User: A lone phenylalanine sits among the arginines and lysines of this site on bacterial ribonuclease P protein component. What suits such a surface?

The target is: MASAPARRRLAVCASCSAAAPRGGSGCQPDFSPVTIGRLKKRADFLRLSRSRVRTAAKGLVLQAAPMPAAPTPLDERGRPDMRVGFTASKKVGNAVRRNRAKRRLRALAADVLRQRAEPGHDYVLIARAATVERDYATLADDLRFSLKRIGLLRQGADA

The starting minibinder is: PNLEEFLEEFPNARPLKPVIKMMSPGDQQRAINIGSRIMNGEEDDDEWETFQTIIGFAYNGDYDIAKELLLELIPDDQ

Structure prediction before any mutation:
Amino acid sequence: MASAPARRRLAVCASCSAAAPRGGSGCQPDFSPVTIGRLKKRADFLRLSRSRVRTAAKGLVLQAAPMPAAPTPLDERGRPDMRVGFTASKKVGNAVRRNRAKRRLRALAADVLRQRAEPGHDYVLIARAATVERDYATLADDLRFSLKRIGLLRQGADA
Amino acid sequence: PNLEEFLEEFPNARPLKPVIKMMSPGDQQRAINIGSRIMNGEEDDDEWETFQTIIGFAYNGDYDIAKELLLELIPDDQ
């Protein structure tokens, strides 16, 4: 039984790996979409309010801070790429107008933060009086310029 | 309450002192009133979160922005 003693390590350690083929069966790229979690706890909002990273635009206020470290490696597996909180005071208007403002801010998060915001951060979008009525494309510009002003605008294929 | 009483009760709002002093006397009292209601838990979490952000701008020395946002937060029967 002299069949194959010395070749196991050569054949396996790097061999099939180096030439093969890792692109085939075992190497599937991670196509998971960018994930955005939600900030809901008062403590998270307080932490961001104590960050020095904030700016105001006509249509919204933007605050940011690095996401806290996850407590364990398992928590990191479920960890979003960023988290977003949404705030709309009563000055925005009645309940209908406040809900509209929050809906518009959620759309901005999906449309703008996902593509243009630096990951690894928590963000809070705060409605202003103008948030409800301002043209949506102009609100998106407000958010993009706000991200640039605080240094968290990611370079994209399109500017 | 007057401004000094408000700030003694809620010291974390003290950065707002210069901001409030920049307002008209009527707006000063309205700002103190809404701030007191918020800090006493008489308003929603959204009001509290907004107020903390305004304090944050004042803490950074961004008084004009803080004033503008605080005026947006207070009632204004125009």

Advisor: The starting model lays the binder's fourth and fifth helices against it, pairing acidic side chains with those positive charges. All structures and binding effects here are computed estimates that await experimental confirmation. Each variant is built on, and compared with, the best design so far, the incumbent.

User: What does Gly56Glu do to binding?

Advisor: It greatly impairs predicted binding. In the fourth helix, the backbone of Gly56 hydrogen-bonds to target Arg54. With glutamate there is no reliable bound model, perhaps because a side chain has no room there.

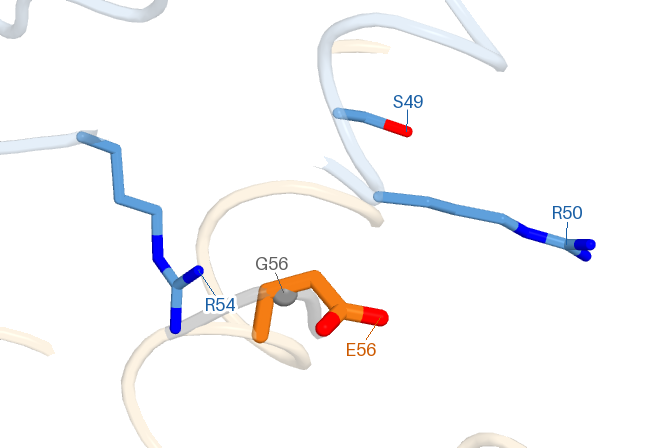
Gly56Glu near target Ser49, Arg50 and Arg54, with the old residue gray, the new orange and the target's residues blue. Only one of the repeated predictions is pictured each time, with dashes for its possible hydrogen bonds; the text follows the consensus of the predictions, so the two can differ.

User: Is the Thr50Tyr and Leu69Trp variant a better binder?

Advisor: No, it is predicted to be far poorer. Binder Thr50 only grazes the target, while Leu69, in the fifth helix, rests against target Val61 and Arg128. The large rings may crowd the interface, though their placement is uncertain.

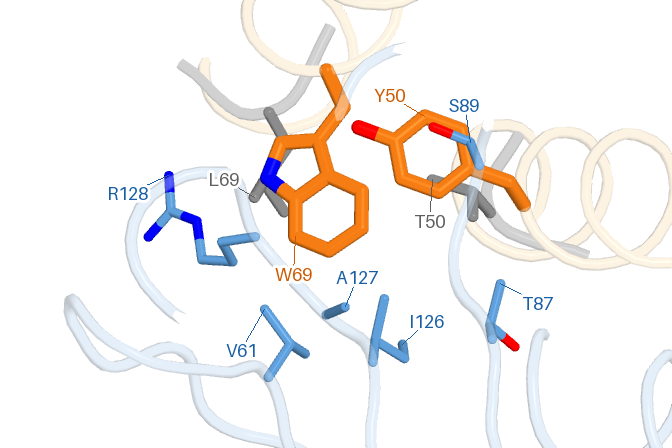
Thr50Tyr and Leu69Trp near target Val61, Thr87, Ser89 and Arg128.

User: Do Ile65Phe and Leu69Ser give better affinity?

Advisor: No, much poorer computed affinity, with no convincing complex. Binder Ile65 brushes target Ala56, where phenylalanine may be too large, and serine probably sacrifices the leucine's hydrophobic packing. Either could be responsible.

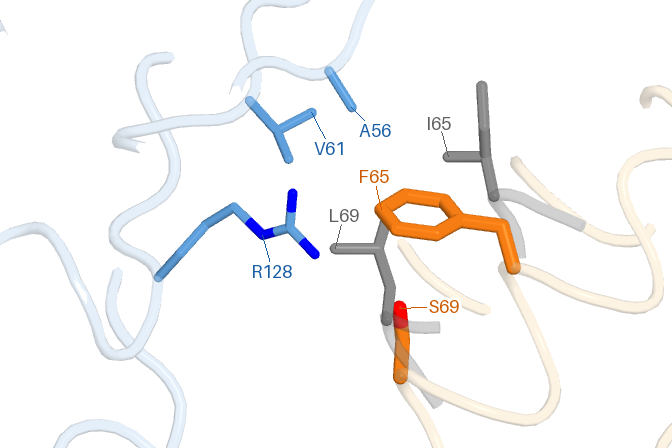
Ile65Phe and Leu69Ser near target Ala56, Val61 and Arg128.

User: How about Leu69Arg with Leu73Glu?

Advisor: They severely impair modelled binding and leave the docking unresolved. Arginine would bring positive charge beside target Arg128, a likely repulsion. Binder Leu73 only skims target Ser89 and Lys91, and its replacement's share is unknown.

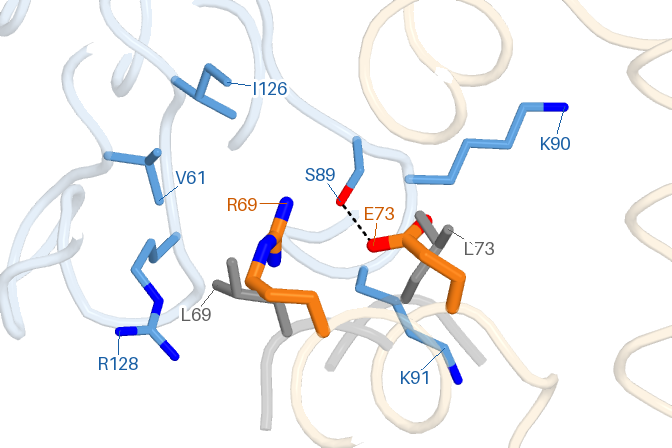
Leu69Arg and Leu73Glu near target Val61, Ser89, Lys91 and Arg128.

User: Do Asp46Pro and Glu68Arg make a better binder?

Advisor: No, a far poorer one in the prediction, which finds no dependable arrangement. Binder Asp46 forms salt bridges with target Arg98 and Lys102, as binder Glu68 does with target Arg128. Neither new residue supplies the negative charge these require.

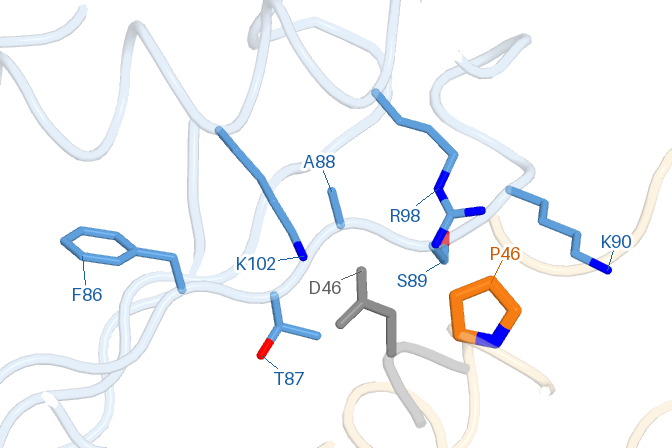
Asp46Pro laid onto the earlier design's pose, near target Ala88, Arg98 and Lys102.

User: Is affinity higher with Thr53Tyr and Glu68Trp?

Advisor: No, expected affinity is much lower. Binder Thr53 hydrogen-bonds to target Gln63 and lies against target Ile126. No trustworthy complex emerges, but tyrosine may overfill that space, and tryptophan cannot keep the salt bridge to target Arg128.

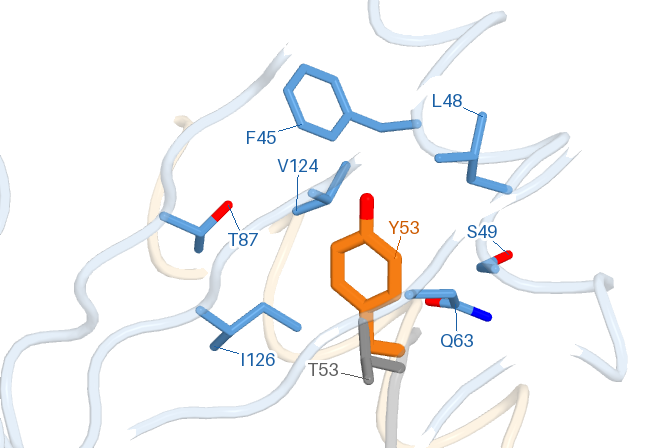
Thr53Tyr near target Phe45, Gln63 and Ile126.

User: What does Phe57Ala do?

Advisor: It impairs predicted binding. The ring covers the target's strand residues Arg54, Thr55 and Val61, of which alanine reaches only Arg54. Binder Trp48 also loses target Leu46. New contacts, including a salt bridge from binder Asp62 to target Arg54, apparently cannot compensate.

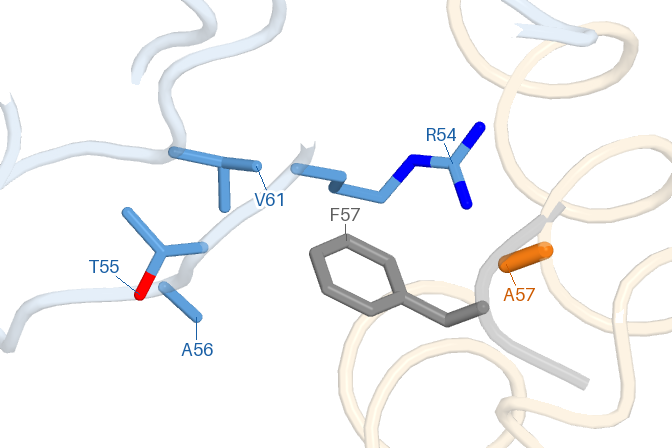
Phe57Ala near target Arg54, Thr55, Ala56 and Val61.

User: Does the Asp45Glu and Asp46Tyr variant beat the incumbent?

Advisor: No, it is computed to bind far worse, in no settled orientation. Glutamate keeps the charge with which binder Asp45 meets target Arg42, whereas tyrosine removes the acid facing target Arg98 and Lys102. That seems the likelier cause, but neither replacement is isolated.

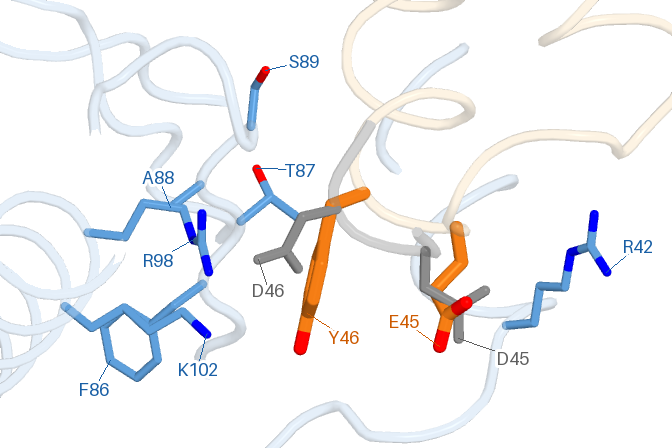
Asp45Glu and Asp46Tyr near target Arg42, Arg98 and Lys102.

User: Do Asn12Glu and Thr53Ala give better affinity?

Advisor: Yes, far better predicted affinity, making this the incumbent. In the second helix, Asn12 has no steady target contact, while glutamate lightly touches target Arg50. Alanine gives up the hydrogen bond to target Gln63. Charge attraction or a less crowded fit could explain the gain, and binder Glu72 also acquires a hydrogen bond to the backbone of target Ala129.

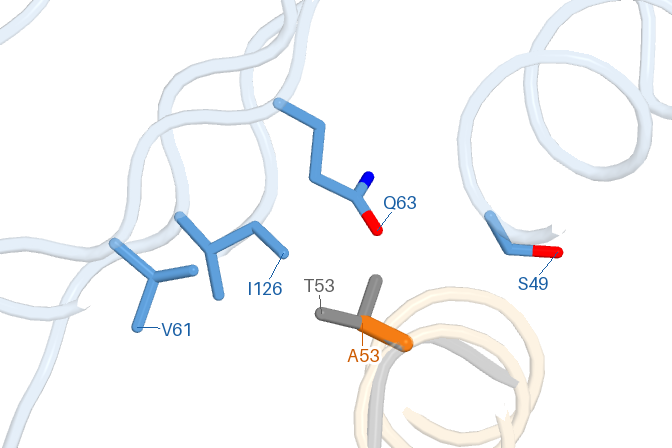
Thr53Ala near target Ser49, Val61, Gln63 and Ile126.

User: What about Trp48Asn with Ala53Tyr?

Advisor: They sharply impair modelled binding, leaving no credible complex. Binder Trp48 lies across target Arg42 and Leu46, a surface asparagine is probably too small to cover. Tyrosine again puts bulk at binder position 53.

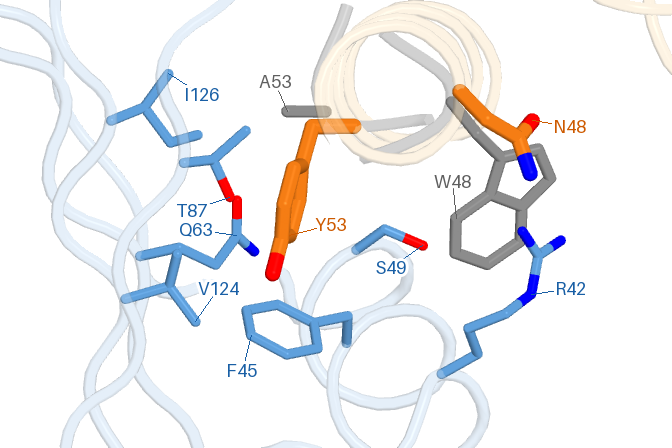
Trp48Asn and Ala53Tyr near target Arg42, Phe45, Gln63 and Ile126.

User: Is the Gln52Met and Tyr59Arg variant a better binder?

Advisor: Yes, it is predicted to be better, and both replacements carry forward. Arg59 hydrogen-bonds to the backbone of target Ser49, whereas tyrosine has no lasting contact. Methionine touches target Leu46 more lightly than glutamine does. Binder Thr50, Ala53 and Asn60 gain contacts too, suggesting a better seated helix.

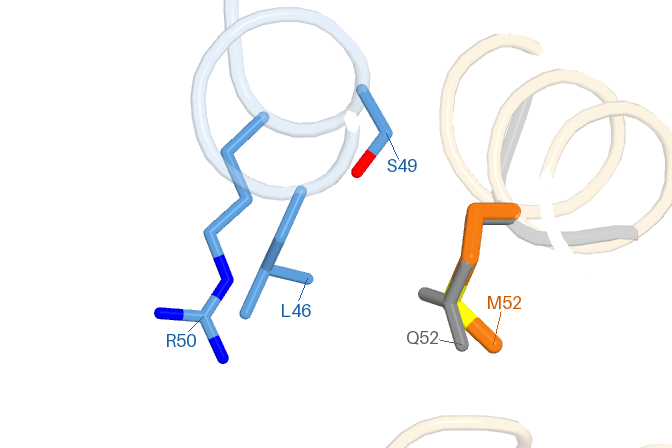
Gln52Met near target Leu46, Ser49 and Arg50.

User: Do Asp44Gly and Glu49Asp raise affinity?

Advisor: No, computed affinity is poorer. Glycine removes a binder loop's salt bridge to target Arg98. Aspartate still meets target Phe45, the site's exposed helical phenylalanine, but loses the hydrogen bond to target Thr87, presumably for lack of reach.

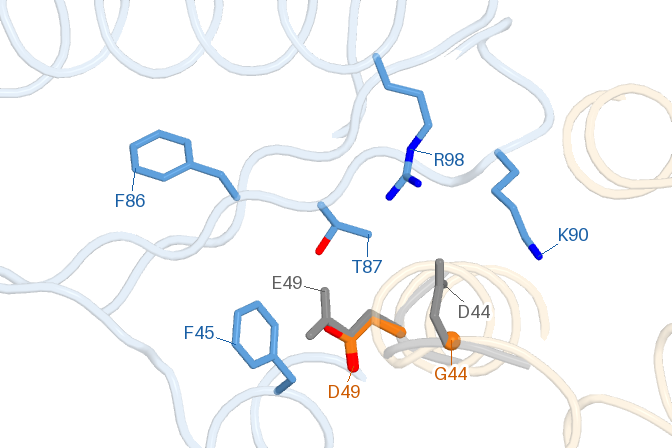
Asp44Gly and Glu49Asp near target Phe45, Thr87 and Arg98.

User: How do Thr50Met and Ala53Lys affect binding?

Advisor: They greatly impair it in the prediction. Binder Thr50 now rests on target Ser89, and the backbone of binder Ala53 bonds to target Arg54. Longer side chains may push the helix away, though no reliable structure shows this.

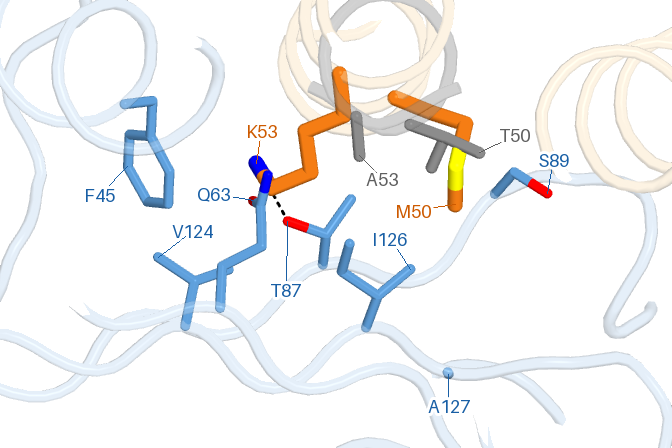
Thr50Met and Ala53Lys near target Gln63, Ser89 and Ile126.

User: Do Glu49Leu and Met52Gln make a better binder?

Advisor: No, it is expected to be far poorer. Leucine keeps the packing on target Phe45 but cannot hydrogen-bond to target Thr87, while glutamine returns to target Leu46. The links from binder Glu12 and Arg59 to target Arg50 and Ser49 also disappear.

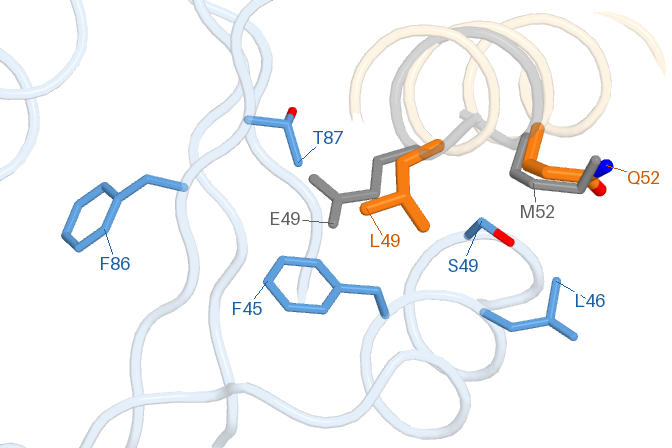
Glu49Leu and Met52Gln near target Phe45, Leu46 and Thr87.

User: Does Glu72Val give better affinity?

Advisor: No, much poorer predicted affinity. This fifth-helix glutamate pairs with target Arg128, whereas valine merely grazes target Lys91. Binder Leu69 loses its packing on that arginine too, so the salt bridge may hold it in place.

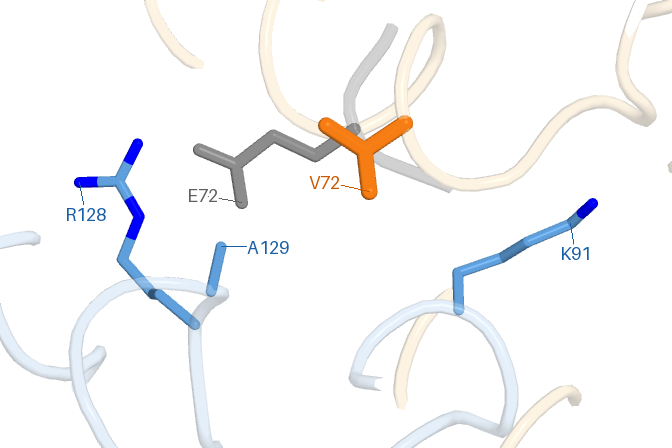
Glu72Val near target Lys91, Arg128 and Ala129.

User: What does Ile34Tyr do?

Advisor: It improves modelled binding and joins the incumbent. In the third helix, isoleucine makes no consistent target contact, while tyrosine just reaches target Lys90. So light a touch does not clearly explain the gain.

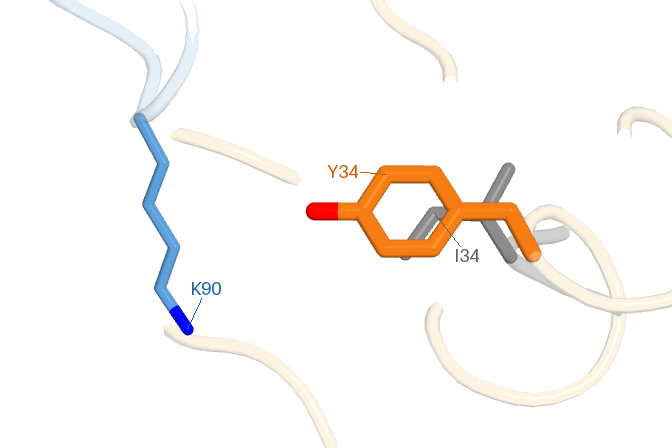
Ile34Tyr near target Lys90.

User: Is the Glu43Pro variant a better binder?

Advisor: No, it is predicted to be far poorer. This loop position trades a salt bridge with target Lys90 for a glancing contact with target Arg42. Binder Glu47 and Thr50 also come off target Ser89, suggesting that proline disturbs the following helix.

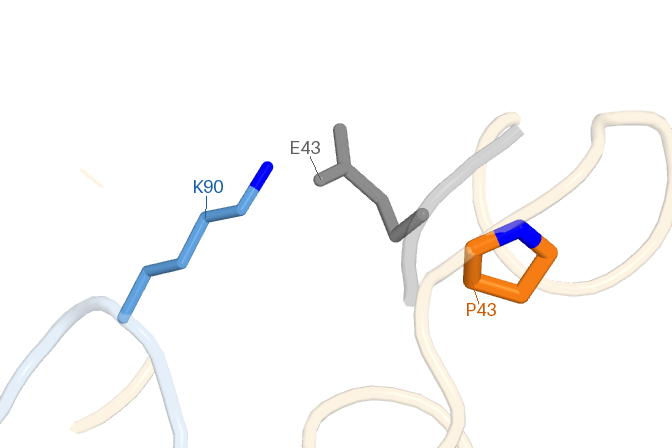
Glu43Pro near target Lys90.

User: Does Glu49His improve affinity?

Advisor: No, computed affinity is poorer. Histidine sits against target Phe45 and Thr87 but, like aspartate and leucine, lacks glutamate's hydrogen bond to the threonine. Binder Ala53, Arg59 and Asn60 lose hydrogen bonds as well.

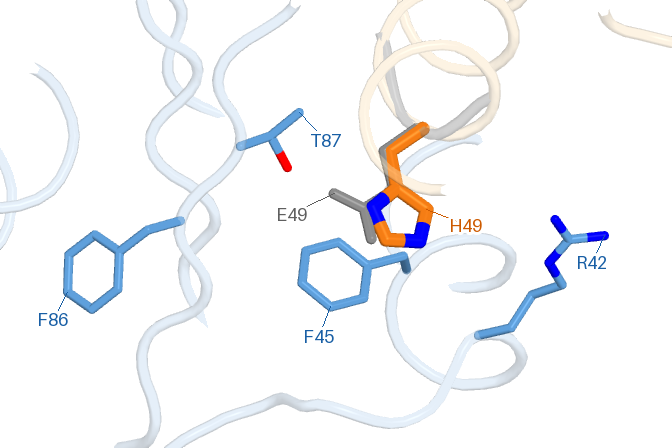
Glu49His near target Arg42, Phe45 and Thr87.

User: Which design is best overall?

Advisor: The one carrying Asn12Glu, Ile34Tyr, Gln52Met, Thr53Ala and Tyr59Arg. It is predicted to bind far better than the start, with a confidently modelled interface.

Its sequence is: PNLEEFLEEFPEARPLKPVIKMMSPGDQQRAINYGSRIMNGEEDDDEWETFMAIIGFARNGDYDIAKELLLELIPDDQ

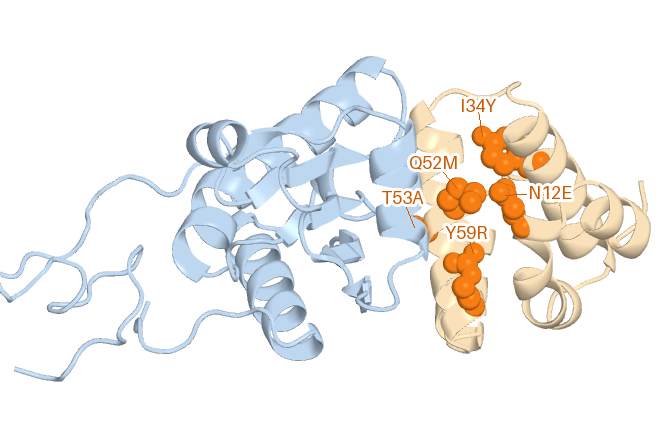
The final complex, with the target pale blue, the binder pale orange and side chains differing from the start as orange spheres.

User: What does this target want from a binder?

Advisor: The predictions favor acids facing its positive charges, most clearly binder Glu43 at target Lys90 and binder Glu72 at target Arg128. Binder Asp44, Asp45, Asp46 and Glu68 fit that pattern, though their evidence comes from paired replacements. At binder position 49, glutamate appears to have the reach and chemistry to bond with target Thr87.

They also favor hydrophobic packing from binder Phe57, and probably Trp48 and Leu69, with small residues at binder positions 50, 53 and 56. Around that core, binder Tyr34 helps, as do the pairs Glu12 with Ala53 and Met52 with Arg59. They disfavor bulk where the fourth helix lies close to the target, proline at or near its start, and loss of the acids that form salt bridges.